# Side-chain replacements in a nanobody against a Streptomyces glutaredoxin-like protein

The surface covered by the nanobody lay across a helix and neighbouring strands of its target, a glutaredoxin-like protein from Streptomyces. It combined aromatic and aliphatic side chains with polar groups capable of hydrogen bonding.

Target sequence: MQGTLTMYSTTWCGYCRRLKSQLDREGISYVEINIEEDPQSAAFVEKANNGNQTVPTVLVVPPNGGENIVMTNPSLAQVKQALAI

Starting nanobody sequence: QVQLQESGGGLVQTGGSLRLSCKASGRTSSLLYMAWSRQAPGKQREFVASIMLILGVPYYSGSVKGRFTVSRDNAKETVYLQMNDLKPEDSAVYYCAAARLPILADDLDSYEYWGRGTQVTVSS

Structure prediction before any mutation:
């Protein structure tokens, strides 16, 4: 089973654009959710970040059935490690 | 495969309370969302509430907000729907649903797994 990557972002987020560019360059698939357009996802990001809507925040479902991983502003290396690639 | 089993339905008087449970079994570790929908005779299926299992973040339809509460257990295998201040229009078969992928919470067509339902009947 292949792992999945969700990025919680906004359209104006510079760190989000950088991470997306890195993922695109490596051919790593992801789903992007704009938290300005999804109140449940905004609340999730807030809860994950001590009350702040900090982006990018990523959610990884690992391929091996391990626990889901939430990371705030991760490096590409951290994302790849969480995806086991 | 994921299997969903609802329980807790029954007959209750107007103004009363009822708590539904939905237990997920099988390959549940990848589930991101669990949700409740309902369907009354002759009506279309209606979104009720959902919960993002990571961190327990809820979302409610306008018709139930403030009266119903969705929650989950620590193992993220069971989701609950606490229904307070019940009205006859809440009478329906209540279905549990689950999804592994990011979705809009109220888009019922995006939910991958469905339970068999539990009947809730609210008498006047």

Residues were numbered sequentially along each chain, not by an antibody convention. Of the binder's three complementarity-determining regions (CDRs), CDR2 lay against the target helix bearing Gln40, Ala43, Phe44, Lys47 and Ala48. On the target strands, CDR1 met Leu59, and CDR3 met Thr6, Val31 and Ile33.

All structures were computer models, and effects on binding were predicted from them rather than measured. Each mutant of the binder was compared with the reference, the best design up to that point.

## Leu31 to Phe, Ile54 to Val, Leu55 to Ile and Pro58 to Leu

Here the four replacements sharply lowered predicted binding. In CDR2 of the starting design, Ile54 and Leu55 both rested on target Phe44, and Leu55 also made a backbone hydrogen bond to target Lys47. Binder Leu31 and Pro58 had little or no contact. The mutant could not be placed reliably on the target, so although every replacement was nonpolar, the combination was not tolerated. The starting design remained the reference.

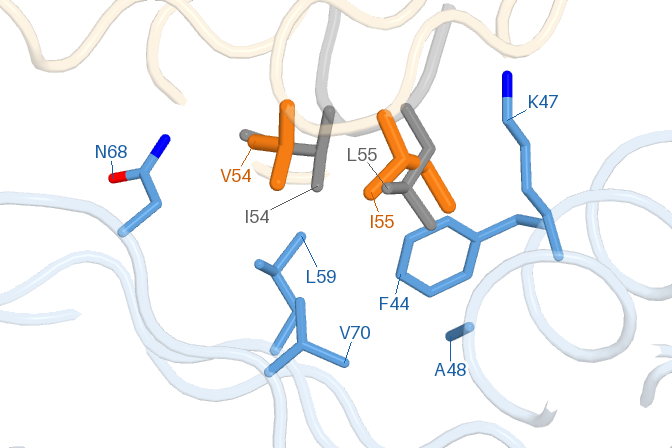
Leu55 to Ile and Ile54 to Val near target Phe44, Lys47 and Leu59, with old side chains gray, new ones orange and target residues blue. Dashes in these pictures mark polar contacts in a single prediction; the text counts only contacts that most of the models share.

## Ile51 to Tyr, Ile54 to Tyr, Leu55 to Gly and Tyr59 to Phe

According to the model, these CDR2 replacements likely diminished binding greatly, and they were discarded. No dependable complex emerged. Glycine removed the side chain that had covered target Phe44, Lys47 and Ala48, while tyrosine at binder position 54 may have crowded target Phe44 and Leu59. Neither effect could be separated from the other two changes, both near target Gln40.

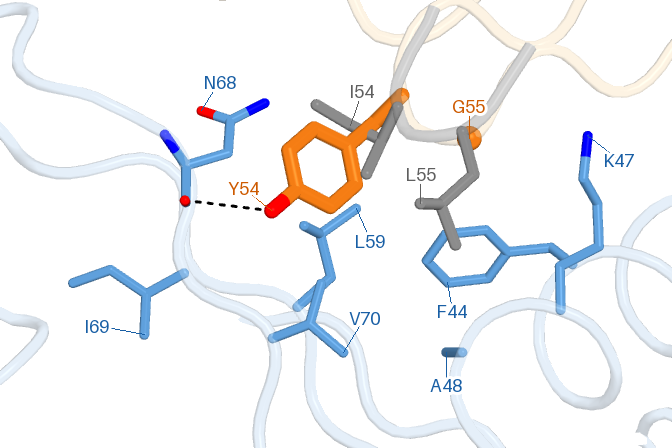
Ile54 to Tyr and Leu55 to Gly beside target Phe44, Lys47, Ala48 and Leu59.

## Met52 to Phe, Ile54 to Val, Leu55 to Gly and Ile103 to Pro

For this mutant, the interface was predicted to bind far worse, leaving the reference unchanged. Three CDR2 residues surrounding target Phe44 changed together, whereas Ile103 in CDR3 had made no consistent contact. Glycine may have uncovered part of the target helix and loosened the binder loop, but the mutant's orientation was too uncertain to confirm this.

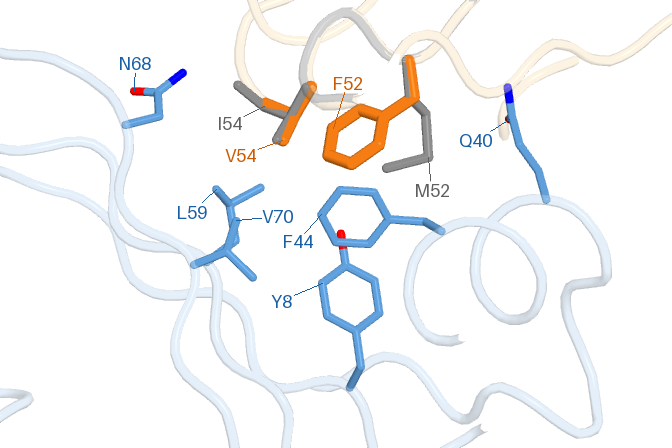
Ile54 to Val and Met52 to Phe, superimposed on the earlier design's pose, near target Gln40, Phe44 and Leu59.

## Ala105 to Ser

Here Ala105 to Ser raised predicted binding. The CDR3 alanine had only grazed target Gln40; serine packed against it and formed a hydrogen bond to target Asp38. A hydroxyl adds little bulk, and it probably suited this polar edge of the site by supplying a partner for the carboxylate. The mutant became the reference, and Ser105 was carried forward.

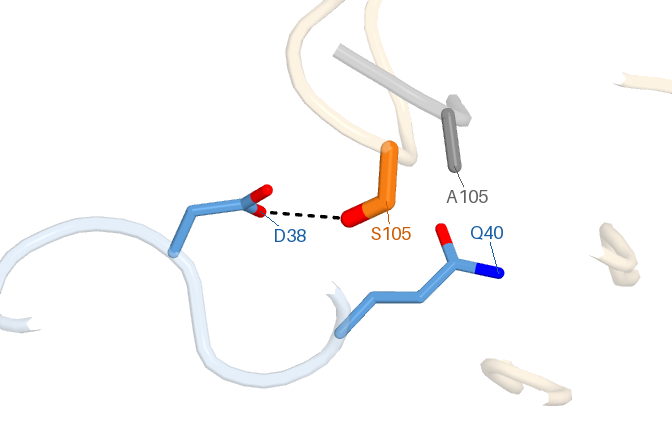
Ala105 to Ser with target Asp38 and Gln40.

## Met52 to Phe

The model indicated that Met52 to Phe likely diminished binding. The flexible CDR2 methionine had reached both Gln40 and Phe44 of the target, whereas the rigid ring kept only the Phe44 contact. The hydrogen bond from binder Ser105 to target Asp38 also disappeared. These losses plausibly outweighed any benefit of aromatic packing in this background, and the reference kept methionine.

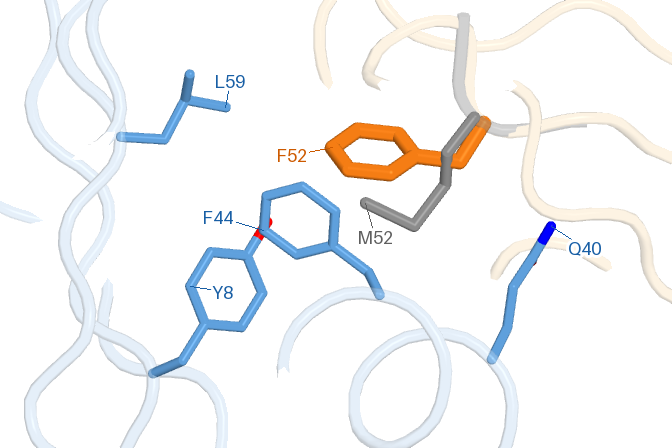
Met52 to Phe among target Tyr8, Gln40, Phe44 and Leu59.

## Leu32 to Ile, Ile54 to Met, Pro102 to Trp and Ile103 to Phe

With these replacements, the interface was expected to bind much worse, and none was retained. Binder Leu32 had packed against target Leu59 and Val61, Ile54 against target Phe44, Leu59 and Asn68, and Pro102 against target Thr6 and Val31. Two adjacent aromatic residues, one replacing a constrained proline, may have reshaped CDR3, although no trustworthy pose was available to locate the fault.

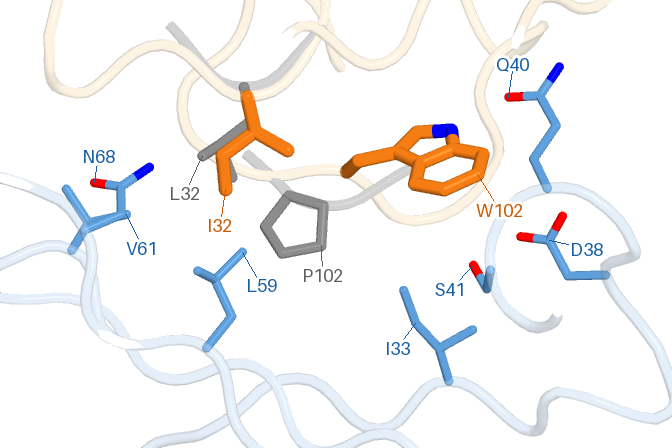
Pro102 to Trp and Leu32 to Ile with target Ile33, Asp38, Leu59 and Val61.

## Leu32 to Met, Ile54 to Val, Leu55 to Ile and Leu104 to Val

Here the combination greatly lowered computed binding, and the reference stood. The first three positions had covered the target's nonpolar patch, including Phe44, Leu59 and Val61, while Leu104 in CDR3 had leaned on target Asp38. The mutant had no well-defined binding mode. Since all four side chains stayed hydrophobic, their length and branching probably mattered.

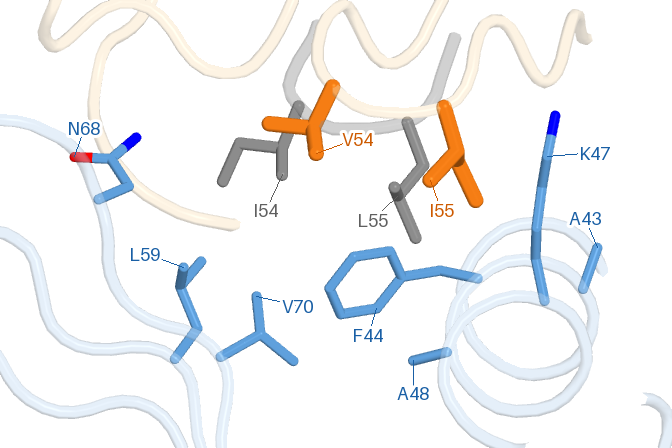
Leu55 to Ile and Ile54 to Val beside target Phe44, Lys47, Ala48 and Leu59.

## Tyr59 to His

Judging from the model, Tyr59 to His likely weakened binding severely, so tyrosine was kept. This CDR2 residue had lain against target Pro39 and Gln40. The smaller, more polar histidine ring may have covered them less effectively, although the mutant's own contacts could not be established.

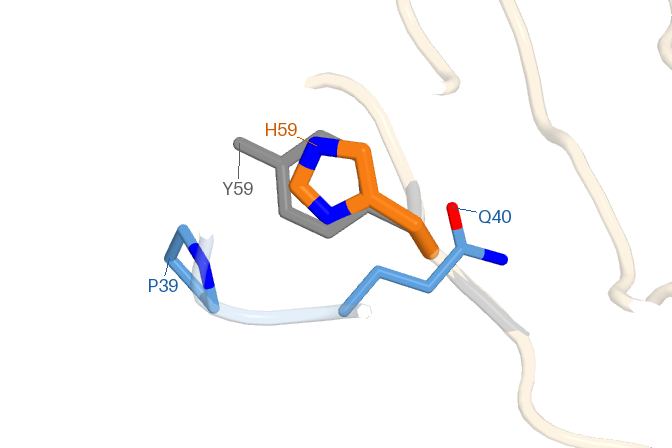
Tyr59 to His, overlaid on the earlier design's pose, with target Pro39 and Gln40.

## Met52 to Val

For the Met52 to Val mutant, the modelled interface bound far worse, and the replacement was dropped. No reliable placement was found. Valine is short and branches close to the backbone, so it probably could not reach from CDR2 to target Gln40 and Phe44 as methionine had. The milder penalty for phenylalanine was consistent with a need for reach.

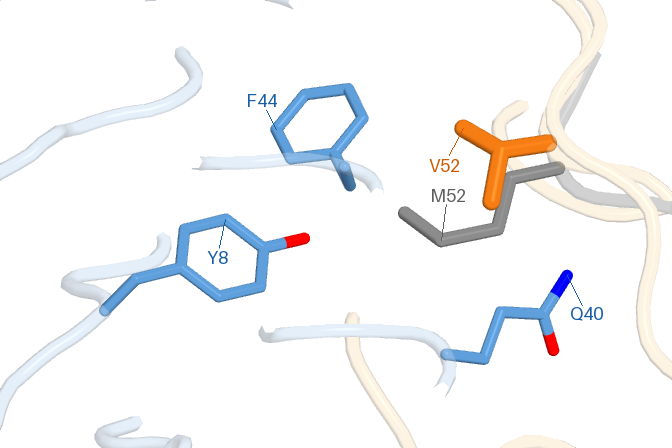
Met52 to Val near target Tyr8, Gln40 and Phe44.

## Val57 to Thr

Here Val57 to Thr lowered predicted binding steeply and was not adopted. The CDR2 valine had packed against target Ala43 and Phe44, with a backbone hydrogen bond to target Gln40; the mutant's position was unresolved. Threonine has nearly the same shape but exchanges a methyl for a hydroxyl, suggesting that polarity was costly against this nonpolar part of the helix.

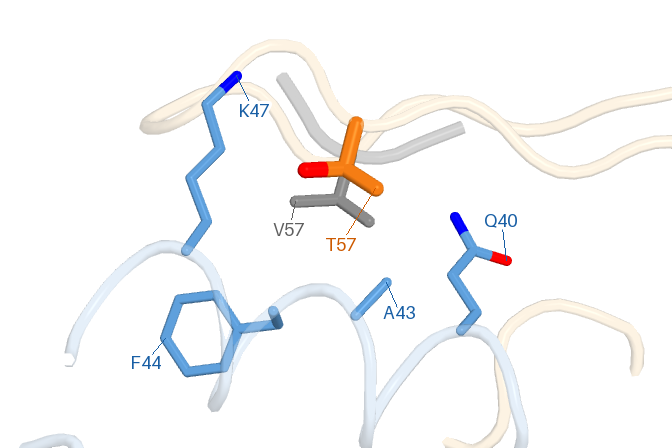
Val57 to Thr beside target Gln40, Ala43, Phe44 and Lys47.

## Val57 to Leu

By the model's estimate, Val57 to Leu likely caused a large loss of binding, and valine again stayed. Leucine preserved hydrophobicity, yet gave no convincing complex. Its greater length may have pushed CDR2 away from target Ala43 and Phe44, straining the backbone hydrogen bond to target Gln40. Together with threonine, it implied that both size and polarity were constrained here.

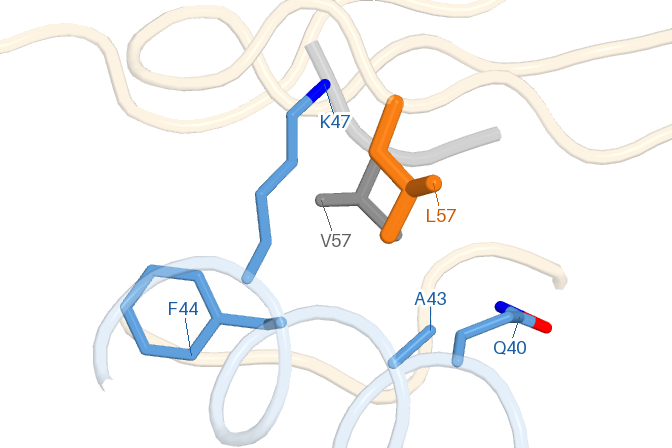
Val57 to Leu beside target Gln40, Ala43, Phe44 and Lys47.

## Met52 to Phe, Ile54 to Val, Leu101 to Arg and Leu104 to Arg

For this mutant, the interface was predicted to bind better. In CDR3, Leu101 had only brushed target Thr4, whereas Arg101 hydrogen-bonded to target Thr6 and packed against both it and target Ile33. Arginine can suit such a mixed surface, having an aliphatic stem and a hydrogen-donating tip. In CDR2, Phe52 contacted target Phe44, and Val54 retained target Phe44 and Leu59 but no longer reached Asn68. Binder Arg104 made no persistent contact, and Ser105 lost its hydrogen bond to target Asp38, bonding to target Gln40 instead.

The Arg101 contacts offered a plausible explanation, particularly as Met52 to Phe alone had been unfavourable, but no mutant isolated their contribution. All four replacements entered the new reference.

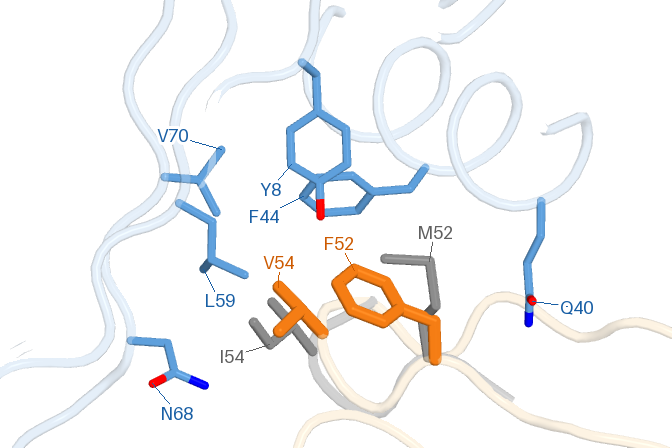
Ile54 to Val and Met52 to Phe among target Tyr8, Phe44, Leu59 and Asn68.

## Ser30 to Leu, Phe52 to Met, Val54 to Met and Val57 to Glu

Here the replacements reduced modelled binding by a wide margin and were set aside. Ser30 in CDR1 had scarcely met target Val61, but the other three residues had all contacted target Phe44. Glutamate introduced a charge where even threonine had been poorly tolerated, making it a reasonable suspect. With four changes and no secure pose, the cause remained open.

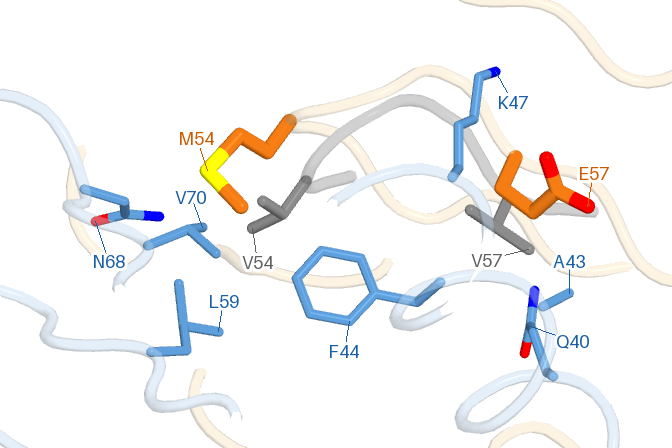
Val57 to Glu and Val54 to Met near target Gln40, Ala43, Phe44 and Leu59.

## Pro58 to Gln

The model suggested that Pro58 to Gln likely diminished binding greatly, so proline was retained. It had made only glancing contact with target Gln40, and the mutant could not be positioned with confidence, so contacts did not explain the loss. Proline restricts the backbone and may have held its CDR2 neighbours, Val57 and Tyr59, against the target helix.

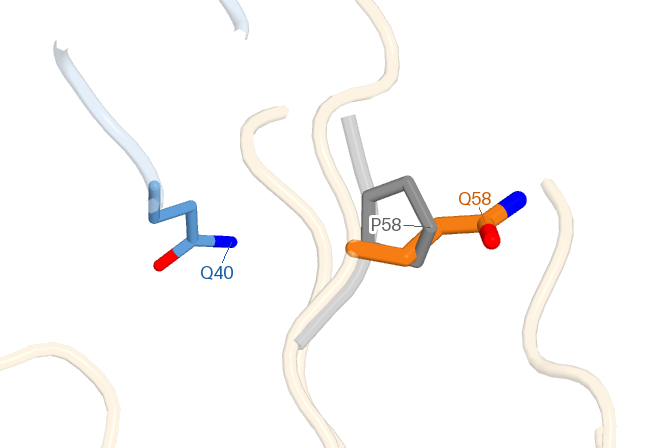
Pro58 to Gln, placed on the earlier design's pose, with target Gln40.

## Leu32 to Ser, Phe52 to Met, Val54 to Ile and Ser105 to Leu

For this combination, the computed interface bound much worse, and the reference was unchanged. The mutant had no clear orientation on the target. Binder positions 52 and 54 merely regained their starting residues, which cast more suspicion on the other two. Serine at 32 removed a nonpolar partner for target Leu59 and Val61, and leucine at 105 removed the hydroxyl that had bonded to target Gln40.

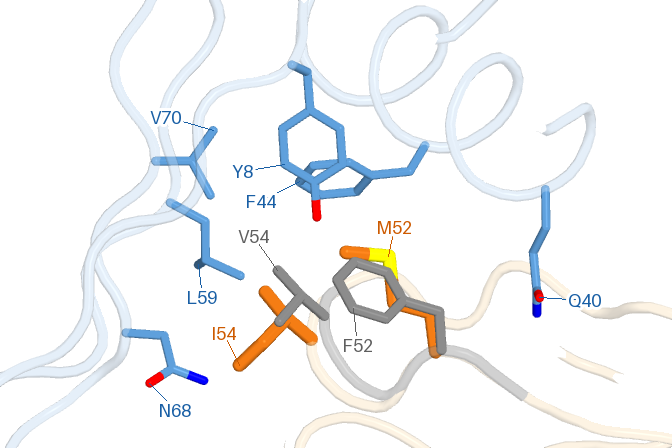
Val54 to Ile and Phe52 to Met, superimposed on the earlier design's pose, near target Gln40, Phe44 and Leu59.

## Ser29 to Gln, Ile51 to Leu, Val54 to Arg and Tyr59 to Arg

Here the four replacements drastically lowered predicted binding, and none was carried forward. Binder Ser29 and Ile51 had been peripheral, whereas Val54 had sat against target Phe44 and Leu59, and Tyr59 against target Gln40. A long, charged arginine probably fitted the nonpolar site of Val54 poorly, and losing the tyrosine ring may have added to the cost. The new contacts could not be determined.

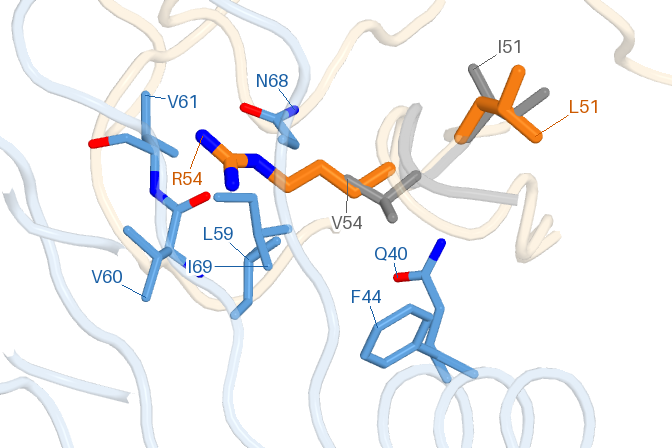
Val54 to Arg and Ile51 to Leu, overlaid on the earlier design's pose, with target Gln40, Phe44, Leu59 and Val61.

## Phe52 to Gln

According to the model, Phe52 to Gln likely weakened binding severely, and phenylalanine was kept. Glutamine still packed against target Phe44, so the mere presence of that CDR2 contact did not explain the difference. A polar amide is costly to remove from water and was presumably a poorer partner for the target's ring.

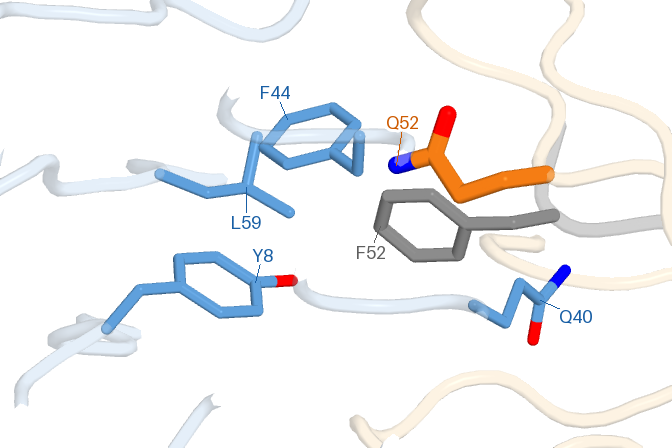
Phe52 to Gln among target Tyr8, Gln40, Phe44 and Leu59.

## The final design and the preferences of the target

The best design combined Ala105 to Ser with Met52 to Phe, Ile54 to Val, Leu101 to Arg and Leu104 to Arg. It was predicted to bind far better than the starting nanobody, and its interface was modelled with confidence.

Final sequence: QVQLQESGGGLVQTGGSLRLSCKASGRTSSLLYMAWSRQAPGKQREFVASIFLVLGVPYYSGSVKGRFTVSRDNAKETVYLQMNDLKPEDSAVYYCAAARRPIRSDDLDSYEYWGRGTQVTVSS

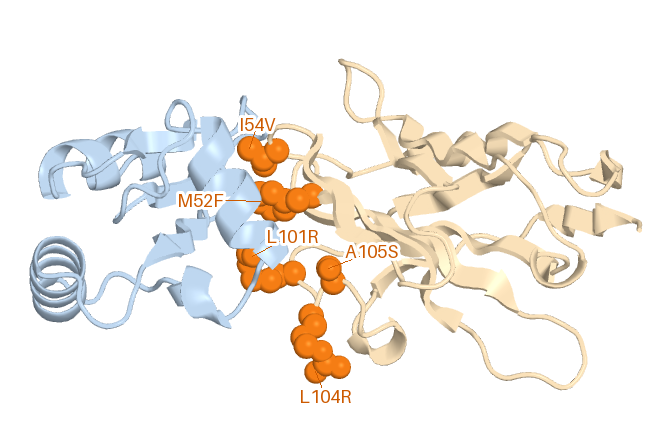
The whole final complex, with the target pale blue, the binder pale orange and side chains that differ from the start as orange spheres.

The predictions favoured a closely fitted, nonpolar CDR2 surface around target Phe44: methionine or phenylalanine at binder position 52, depending on the accompanying replacements, isoleucine or valine at 54, leucine at 55 and valine at 57. Backbone hydrogen bonds to target Lys47 and Gln40 accompanied this packing. Binder Pro58 and Tyr59 were best preserved, and Leu32 extended the nonpolar contact to target Leu59 and Val61, although positions 32, 54 and 55 were never varied alone.

Around this core, the favoured design supplied hydrogen-bonding side chains: Ser50 and Ser105 for target Gln40, and Arg101 for target Thr6. The predictions argued against a short or polar residue at binder position 52, a longer or polar one at 57 and, on the weaker evidence of combined replacements, glycine at 55 or a charge facing target Phe44.